Researcher: The target is a CBS domain-containing protein from Oxalobacteraceae, possibly just one domain of it.

Target sequence: MPPKKPFKPFANEADVLEIGNLMLENRLDRITISGDVDLTADKAGLALARRLHAQLGAVVEALEARELPERLPPPDAETVDNPFV

Starting antibody Fv: VH: EVQLQESGPSLVKPSQTLSLTCSVTGDSITRNLSSWIRKFPGNKLEYMGYISPLGITGYHPSLKSRISITRDTSKNQYYLQLNSVTTEDTATYYCARRSLEYWGQGTSVTVSS VL: DIVLTQSPATLSVTPGDSVSLSCRASQSIEDLLHWYQQKSHESPRLLIKYASTLESGIPSRFSGSGSGTDFTLSINSVETEDFGMYFCQQNEELIKTFGGGTKLEIK

Folding the sequences together gives this model.
């Protein structure tokens, strides 16, 4: 079985990851996190928390590994094409 | 309370385009993944595709050449278009959200001459 | 592509019996498997998420177990309202996959 494609922070403008009901959506200059999730105090909640923690750790590592500006300019509001009319 | 309602035609002729609307109340479609699912005669479920909070879409590989999922965030609605339908597209169509926790009632679509 | 195989296809029981439904994944999906019930003329209803977490409002006679590739939905003391279709669904990938279903019917 081929392994699943990892979510590589800031590597593309298209990868989406679902952790519980949270959505992580990749961009080259940012990651958008949307939604909500209950981290219940049980084994299932721990497993979900570990997935979230691991993913946020990968984001931190990716940011620490590059030279960062103090602040990005405001995003371009017209960068997303609608594939349907 | 989050509610989803499918709407659209119940009968479509072969080769035409099936167009369905999911109207969402009680939550914003920009907060979670929005999905379309269908159930064929014989009780088989097929996940058709999604649109993400930022508008990124993904589709079942067998539908990729004929499917489009879009949305109108101002109306809190998202849409399914399935082109070039055949009788094999006869199914009950559902919209669903939040990792398929919330489902619409479903809308029956028959593709027939 | 993750294939889910449900067995048996049909399970005929008398109310009060305890039953187990199987779902097997073609590759490991950890605990990212959900169970749904669908009765005639109704939408699917989420019963169990993450293999074993009972959804709010679902009776405690339902339980789920398993991880990796082998998963089980158990119903302790089936009630008449429990007859219908049961589907497993993988949530490892964004393009979800459903099993073929198990029909639970009265003997």

Modeller: All structures and binding outcomes here are computed, with no measured affinities behind them.

Researcher: Numbering sequentially along each chain, what does heavy proline 53 to phenylalanine do in CDR-H2?

Modeller: Computed binding goes down sharply. Pro53 rests against the target's Met23 and Ser34, whereas the mutant cannot be placed reliably on the target. The larger ring may not fit, or the loop may need proline's rigidity.

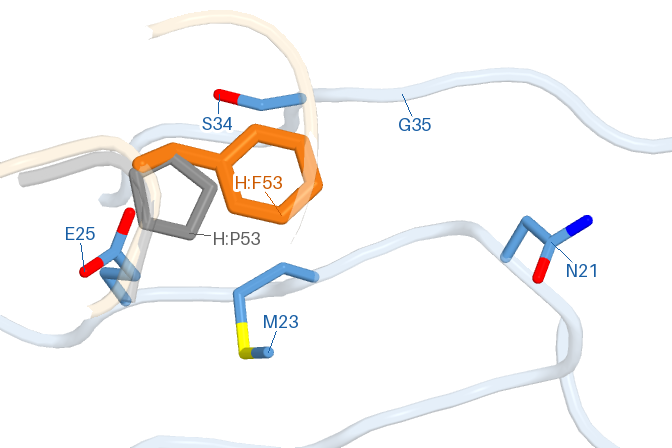
Heavy proline 53 to phenylalanine near target Met23 and Ser34, with the old side chain gray, the new one orange and target residues blue. The close-ups each come from a single predicted structure, whose polar contacts are dashed; some don't hold up in repeat predictions, and the text doesn't count them.

Researcher: And light glutamate 93 to aspartate, in CDR-L3?

Modeller: The predicted effect is neutral. Glu93 has no stable partner, while Asp93 forms a salt bridge with target Lys4. Losses elsewhere, including heavy Ser99's hydrogen bond to the target's Gly20 backbone, may offset that gain.

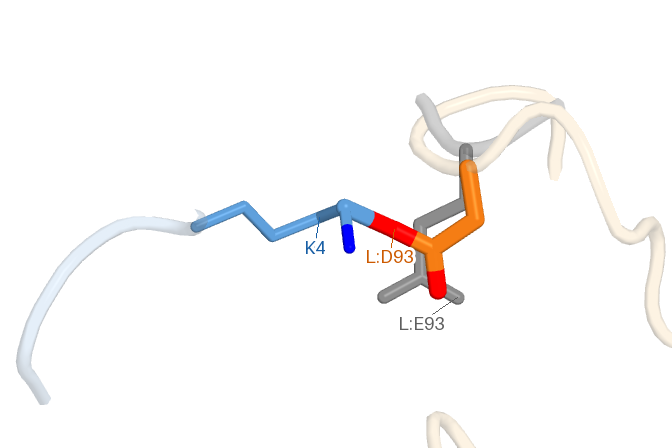
Light glutamate 93 to aspartate, with target Lys4.

Researcher: What about heavy leucine 54 to phenylalanine, in CDR-H2?

Modeller: It is inferior by the score. Both residues touch target Glu25 and hydrogen-bond to it through their backbone, but the ring trades leucine's contact with target Thr32 for one with Arg27. Branched leucine may fit this strand surface better.

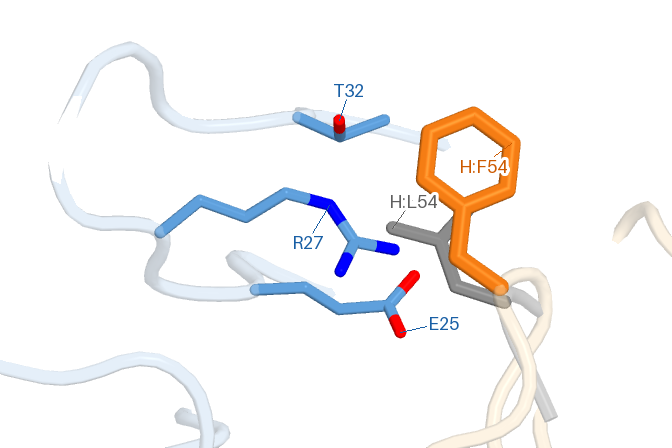
Heavy leucine 54 to phenylalanine, with target Glu25, Arg27 and Thr32.

Researcher: How does light glutamate 92 to tyrosine fare, in CDR-L3?

Modeller: Computed binding holds level. Either side chain lies against target Lys4, so that contact seems not to need a negative charge.

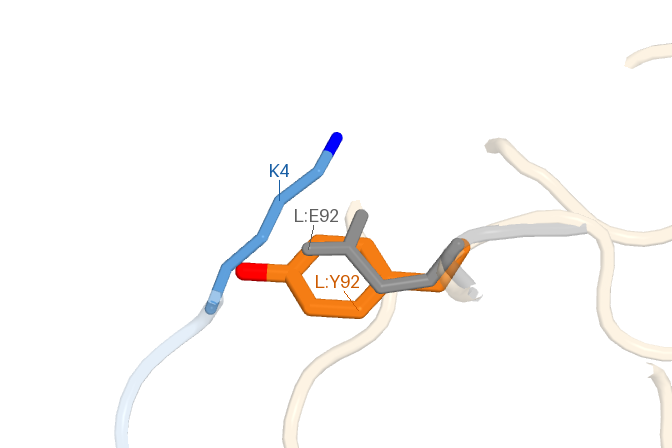
Light glutamate 92 to tyrosine, with target Lys4.

Researcher: The next step is heavy arginine 98 to serine, in CDR-H3.

Modeller: The predicted effect is negative. Arg98 lies along target Asn21 and forms a salt bridge with Asp36. Short, neutral serine loses the bridge and only grazes Asn21. Light Glu30 and Leu32 also let go of target Arg51.

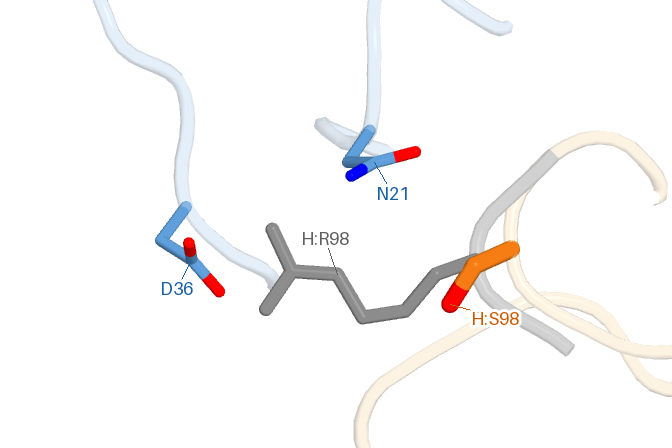
Heavy arginine 98 to serine, with target Asn21 and Asp36.

Researcher: What happens with heavy leucine 54 to alanine?

Modeller: That design is less likely to bind, by the model. The target Glu25 contacts survive, but a methyl group falls short of Thr32, which probably matters. Light Asp31's salt bridge to target Arg51 also disappears.

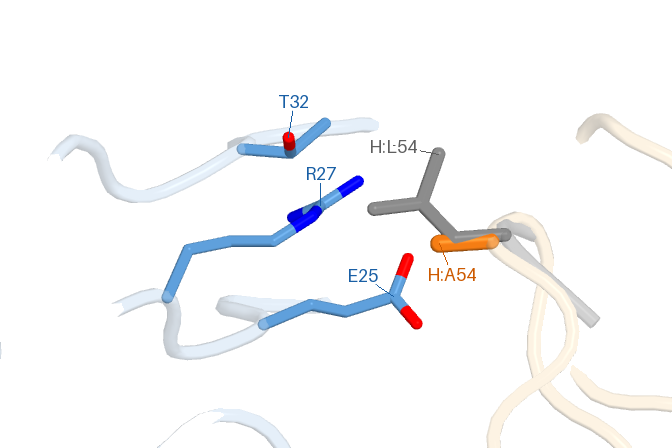
Heavy leucine 54 to alanine, with target Glu25, Arg27 and Thr32.

Researcher: And heavy leucine 54 to aspartate?

Modeller: Computed binding goes down. Aspartate gains a salt bridge with target Arg27 but puts negative charge beside Glu25. Like phenylalanine and alanine, it loses Thr32, suggesting that this contact is part of leucine's advantage. Leucine stays.

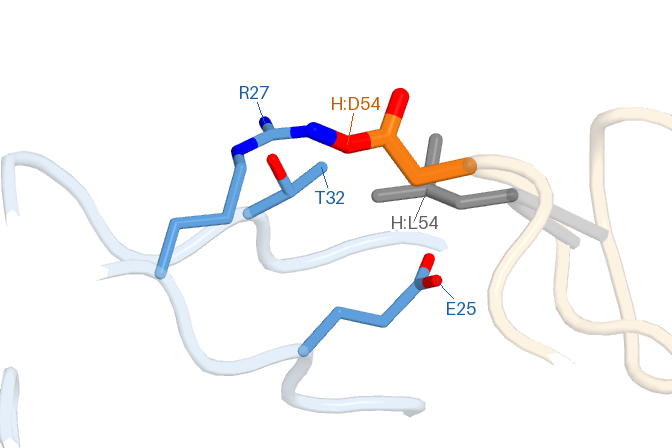
Heavy leucine 54 to aspartate, with target Glu25, Arg27 and Thr32.

Researcher: What does light tyrosine 50 to glycine do, in CDR-L2?

Modeller: The score hardly distinguishes it from the running best. Tyr50 only brushes target Gly20 and Leu48, so there is apparently little to lose when glycine drops those contacts.

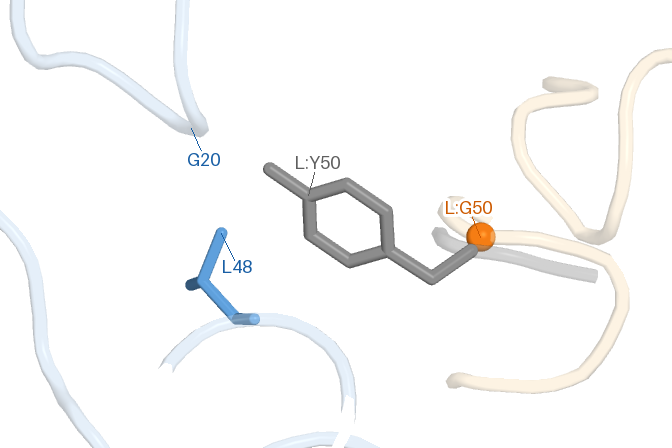
Light tyrosine 50 to glycine, with target Gly20 and Leu48.

Researcher: How about heavy arginine 98 to histidine?

Modeller: This mutation is inferior by the score. Histidine is shorter and mostly uncharged, and like serine it loses target Asp36 and scarcely meets Asn21. Both results suggest a need for reach and positive charge. The starting design remains the running best.

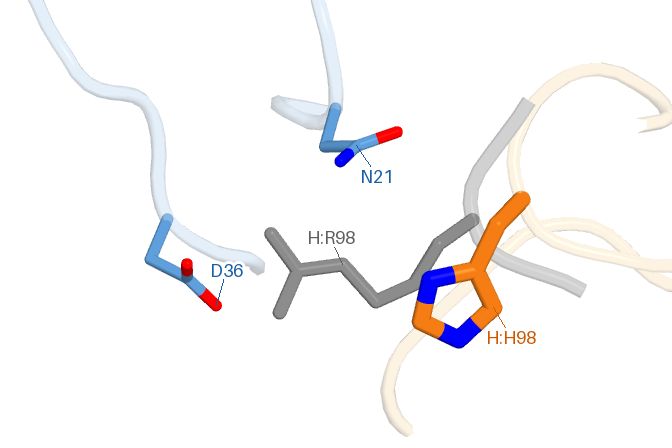
Heavy arginine 98 to histidine, with target Asn21 and Asp36.

Researcher: Next is light leucine 94 to methionine, in CDR-L3.

Modeller: Computed binding goes up, and this becomes the running best. Leucine touches target Val16 and Glu18, and methionine adds Leu17 between them. Its flexible, unbranched chain probably settles along the strand more fully. Heavy Tyr50 also meets target Val16, although heavy Pro53 leaves Ser34.

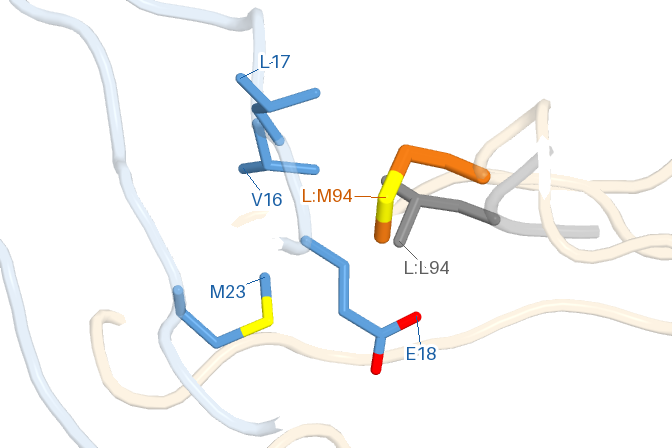
Light leucine 94 to methionine, with target Val16, Leu17, Glu18 and Met23.

Researcher: On that design, what about heavy isoleucine 56 to arginine, in CDR-H2?

Modeller: The predicted effect is positive, so Arg56 joins light Met94 in the running best. Arginine keeps isoleucine's contacts with target Ala14 and Val16, reaches Glu25, and hydrogen-bonds to the backbone of Glu13 and Asn26. A long hydrocarbon stem with a positive tip seems to suit this partly acidic patch, despite target Arg27 nearby.

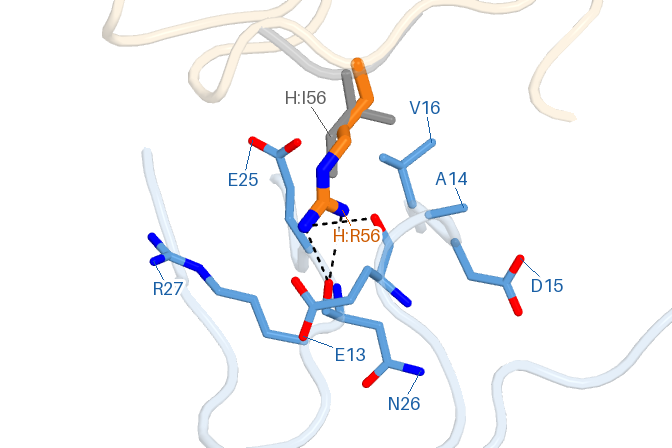
Heavy isoleucine 56 to arginine, with target Glu13 through Val16 and Glu25 through Arg27.

Researcher: And heavy arginine 31 to tyrosine, in CDR-H1?

Modeller: Computed binding is essentially unchanged, and the mutation is not kept. The hydrogen bond to target Gly35 runs from backbone to backbone, so either residue can supply it.

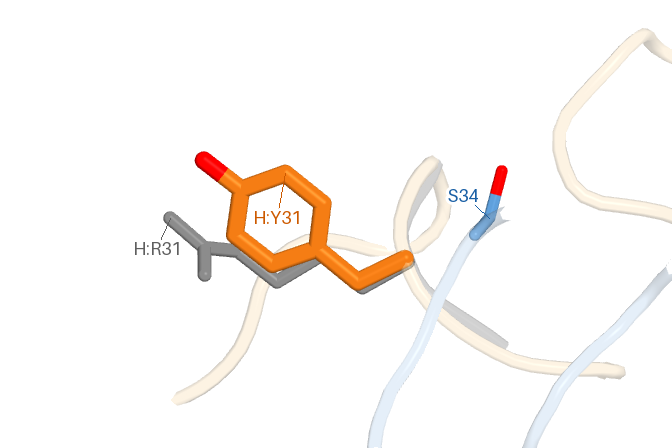
Heavy arginine 31 to tyrosine, with target Ser34.

Researcher: What follows from heavy arginine 56 to tryptophan?

Modeller: The design is far less likely to bind, by the model. Tryptophan covers much the same patch and keeps the bond to target Asn26, but loses the charge and the Glu13 backbone bond. Heavy Arg31 and Asn32 also lose their hydrogen bonds to target Gly35 and Asn21, so the rigid ring may unseat the neighbouring loop.

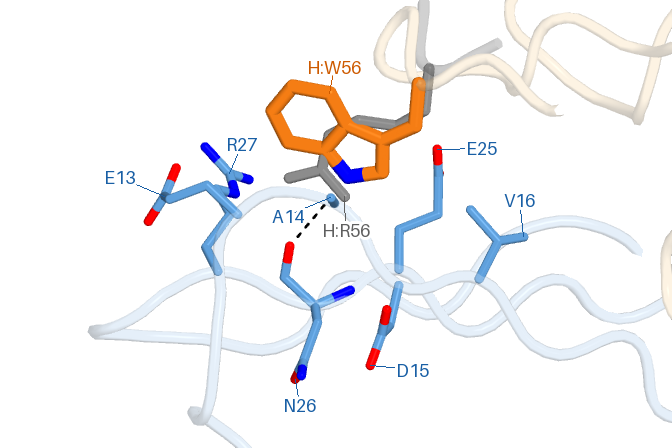
Heavy arginine 56 to tryptophan, with target Glu13 through Val16 and Glu25 through Arg27.

Researcher: How does light lysine 96 to asparagine do, in CDR-L3?

Modeller: Its predicted effect is negative. Lysine forms a salt bridge with target Glu18, while the shorter, neutral asparagine finds no lasting partner. The missing charge pair is the likely cause.

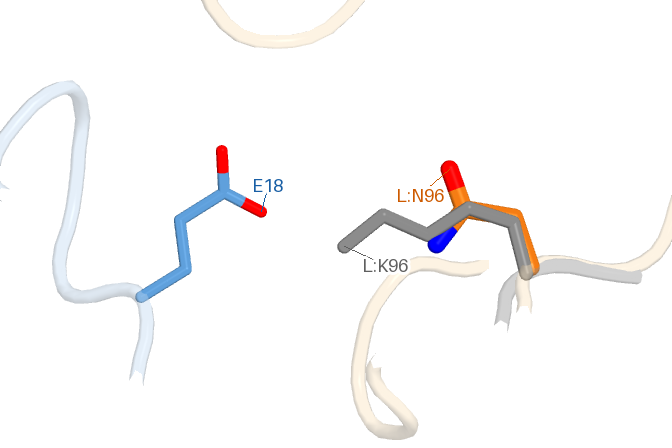
Light lysine 96 to asparagine, with target Glu18.

Researcher: And heavy serine 52 to phenylalanine, in CDR-H2?

Modeller: It is far inferior by the score. Serine's hydrogen bond to target Glu25 gives way to a ring pressed against Val16, Leu17, Met23 and Glu25. Meanwhile heavy Arg31, Asn32 and Leu33 lose their holds on target Gly35, Asn21 and Met23. The added bulk probably pries CDR-H1 away.

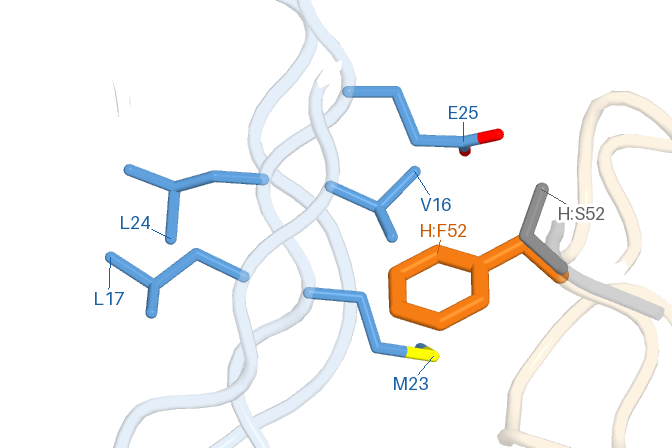
Heavy serine 52 to phenylalanine, with target Val16, Leu17 and Met23 through Glu25.

Researcher: What about light aspartate 31 to tyrosine, in CDR-L1?

Modeller: It is more likely to bind, by the model, and is carried forward. Aspartate's salt bridge with target Arg51 is exchanged for a ring lying against Lys43 and Ala44 on the helix. Covering that surface may outweigh the lost bridge, especially as light Glu30 and Glu92 pair with Arg51 in this design. Heavy Arg56 also gains a salt bridge to target Glu13, which may contribute.

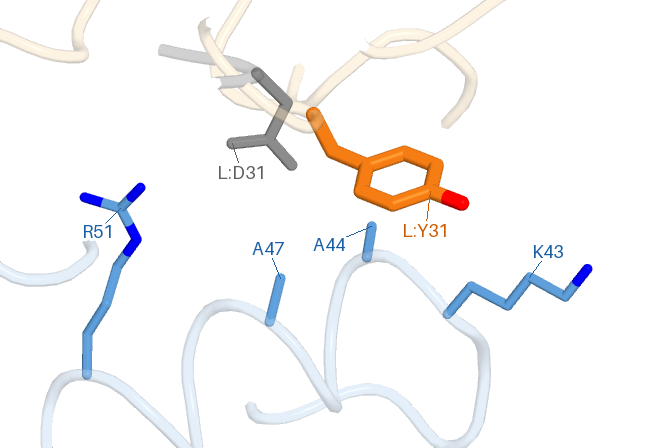
Light aspartate 31 to tyrosine, with target Lys43, Ala44, Ala47 and Arg51.

Researcher: Which design is best overall?

Modeller: The one combining light Met94, heavy Arg56 and light Tyr31. It is far superior to the start by the score, with a confidently predicted interface.

Final sequence: VH: EVQLQESGPSLVKPSQTLSLTCSVTGDSITRNLSSWIRKFPGNKLEYMGYISPLGRTGYHPSLKSRISITRDTSKNQYYLQLNSVTTEDTATYYCARRSLEYWGQGTSVTVSS VL: DIVLTQSPATLSVTPGDSVSLSCRASQSIEYLLHWYQQKSHESPRLLIKYASTLESGIPSRFSGSGSGTDFTLSINSVETEDFGMYFCQQNEEMIKTFGGGTKLEIK

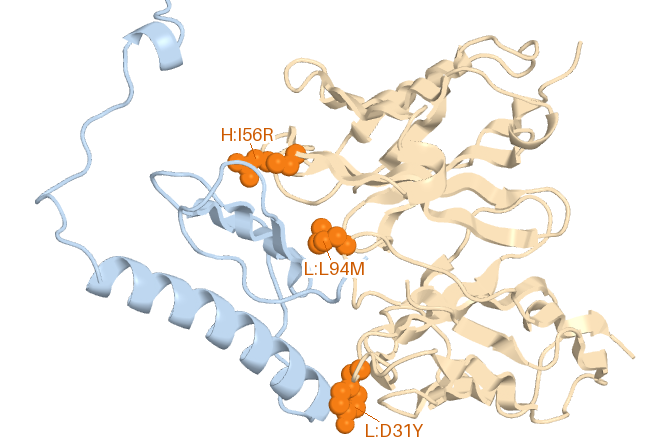
The final complex, with the target pale blue, the binder pale orange and side chains that differ from the start as orange spheres.

Researcher: So what does this target want from a binder?

Modeller: The predictions favor long, positive side chains facing its acidic residues: heavy Arg98 at Asp36, light Lys96 at Glu18, and heavy Arg56 at Glu13 and Glu25. They also favor well-fitted packing, with light Met94 along target Val16 through Glu18, heavy Leu54 on Thr32, and light Tyr31 against Lys43 and Ala44. Heavy Ser52 and Pro53 are best left compact, bonding to target Glu25 and resting on Met23 respectively.

Heavy 31 and light 50, 92 and 93 tolerate the replacements tried. The predictions argue against removing the positive charges, shrinking heavy Leu54 or making it acidic, and putting large aromatic rings at heavy 52, 53, 54 or 56.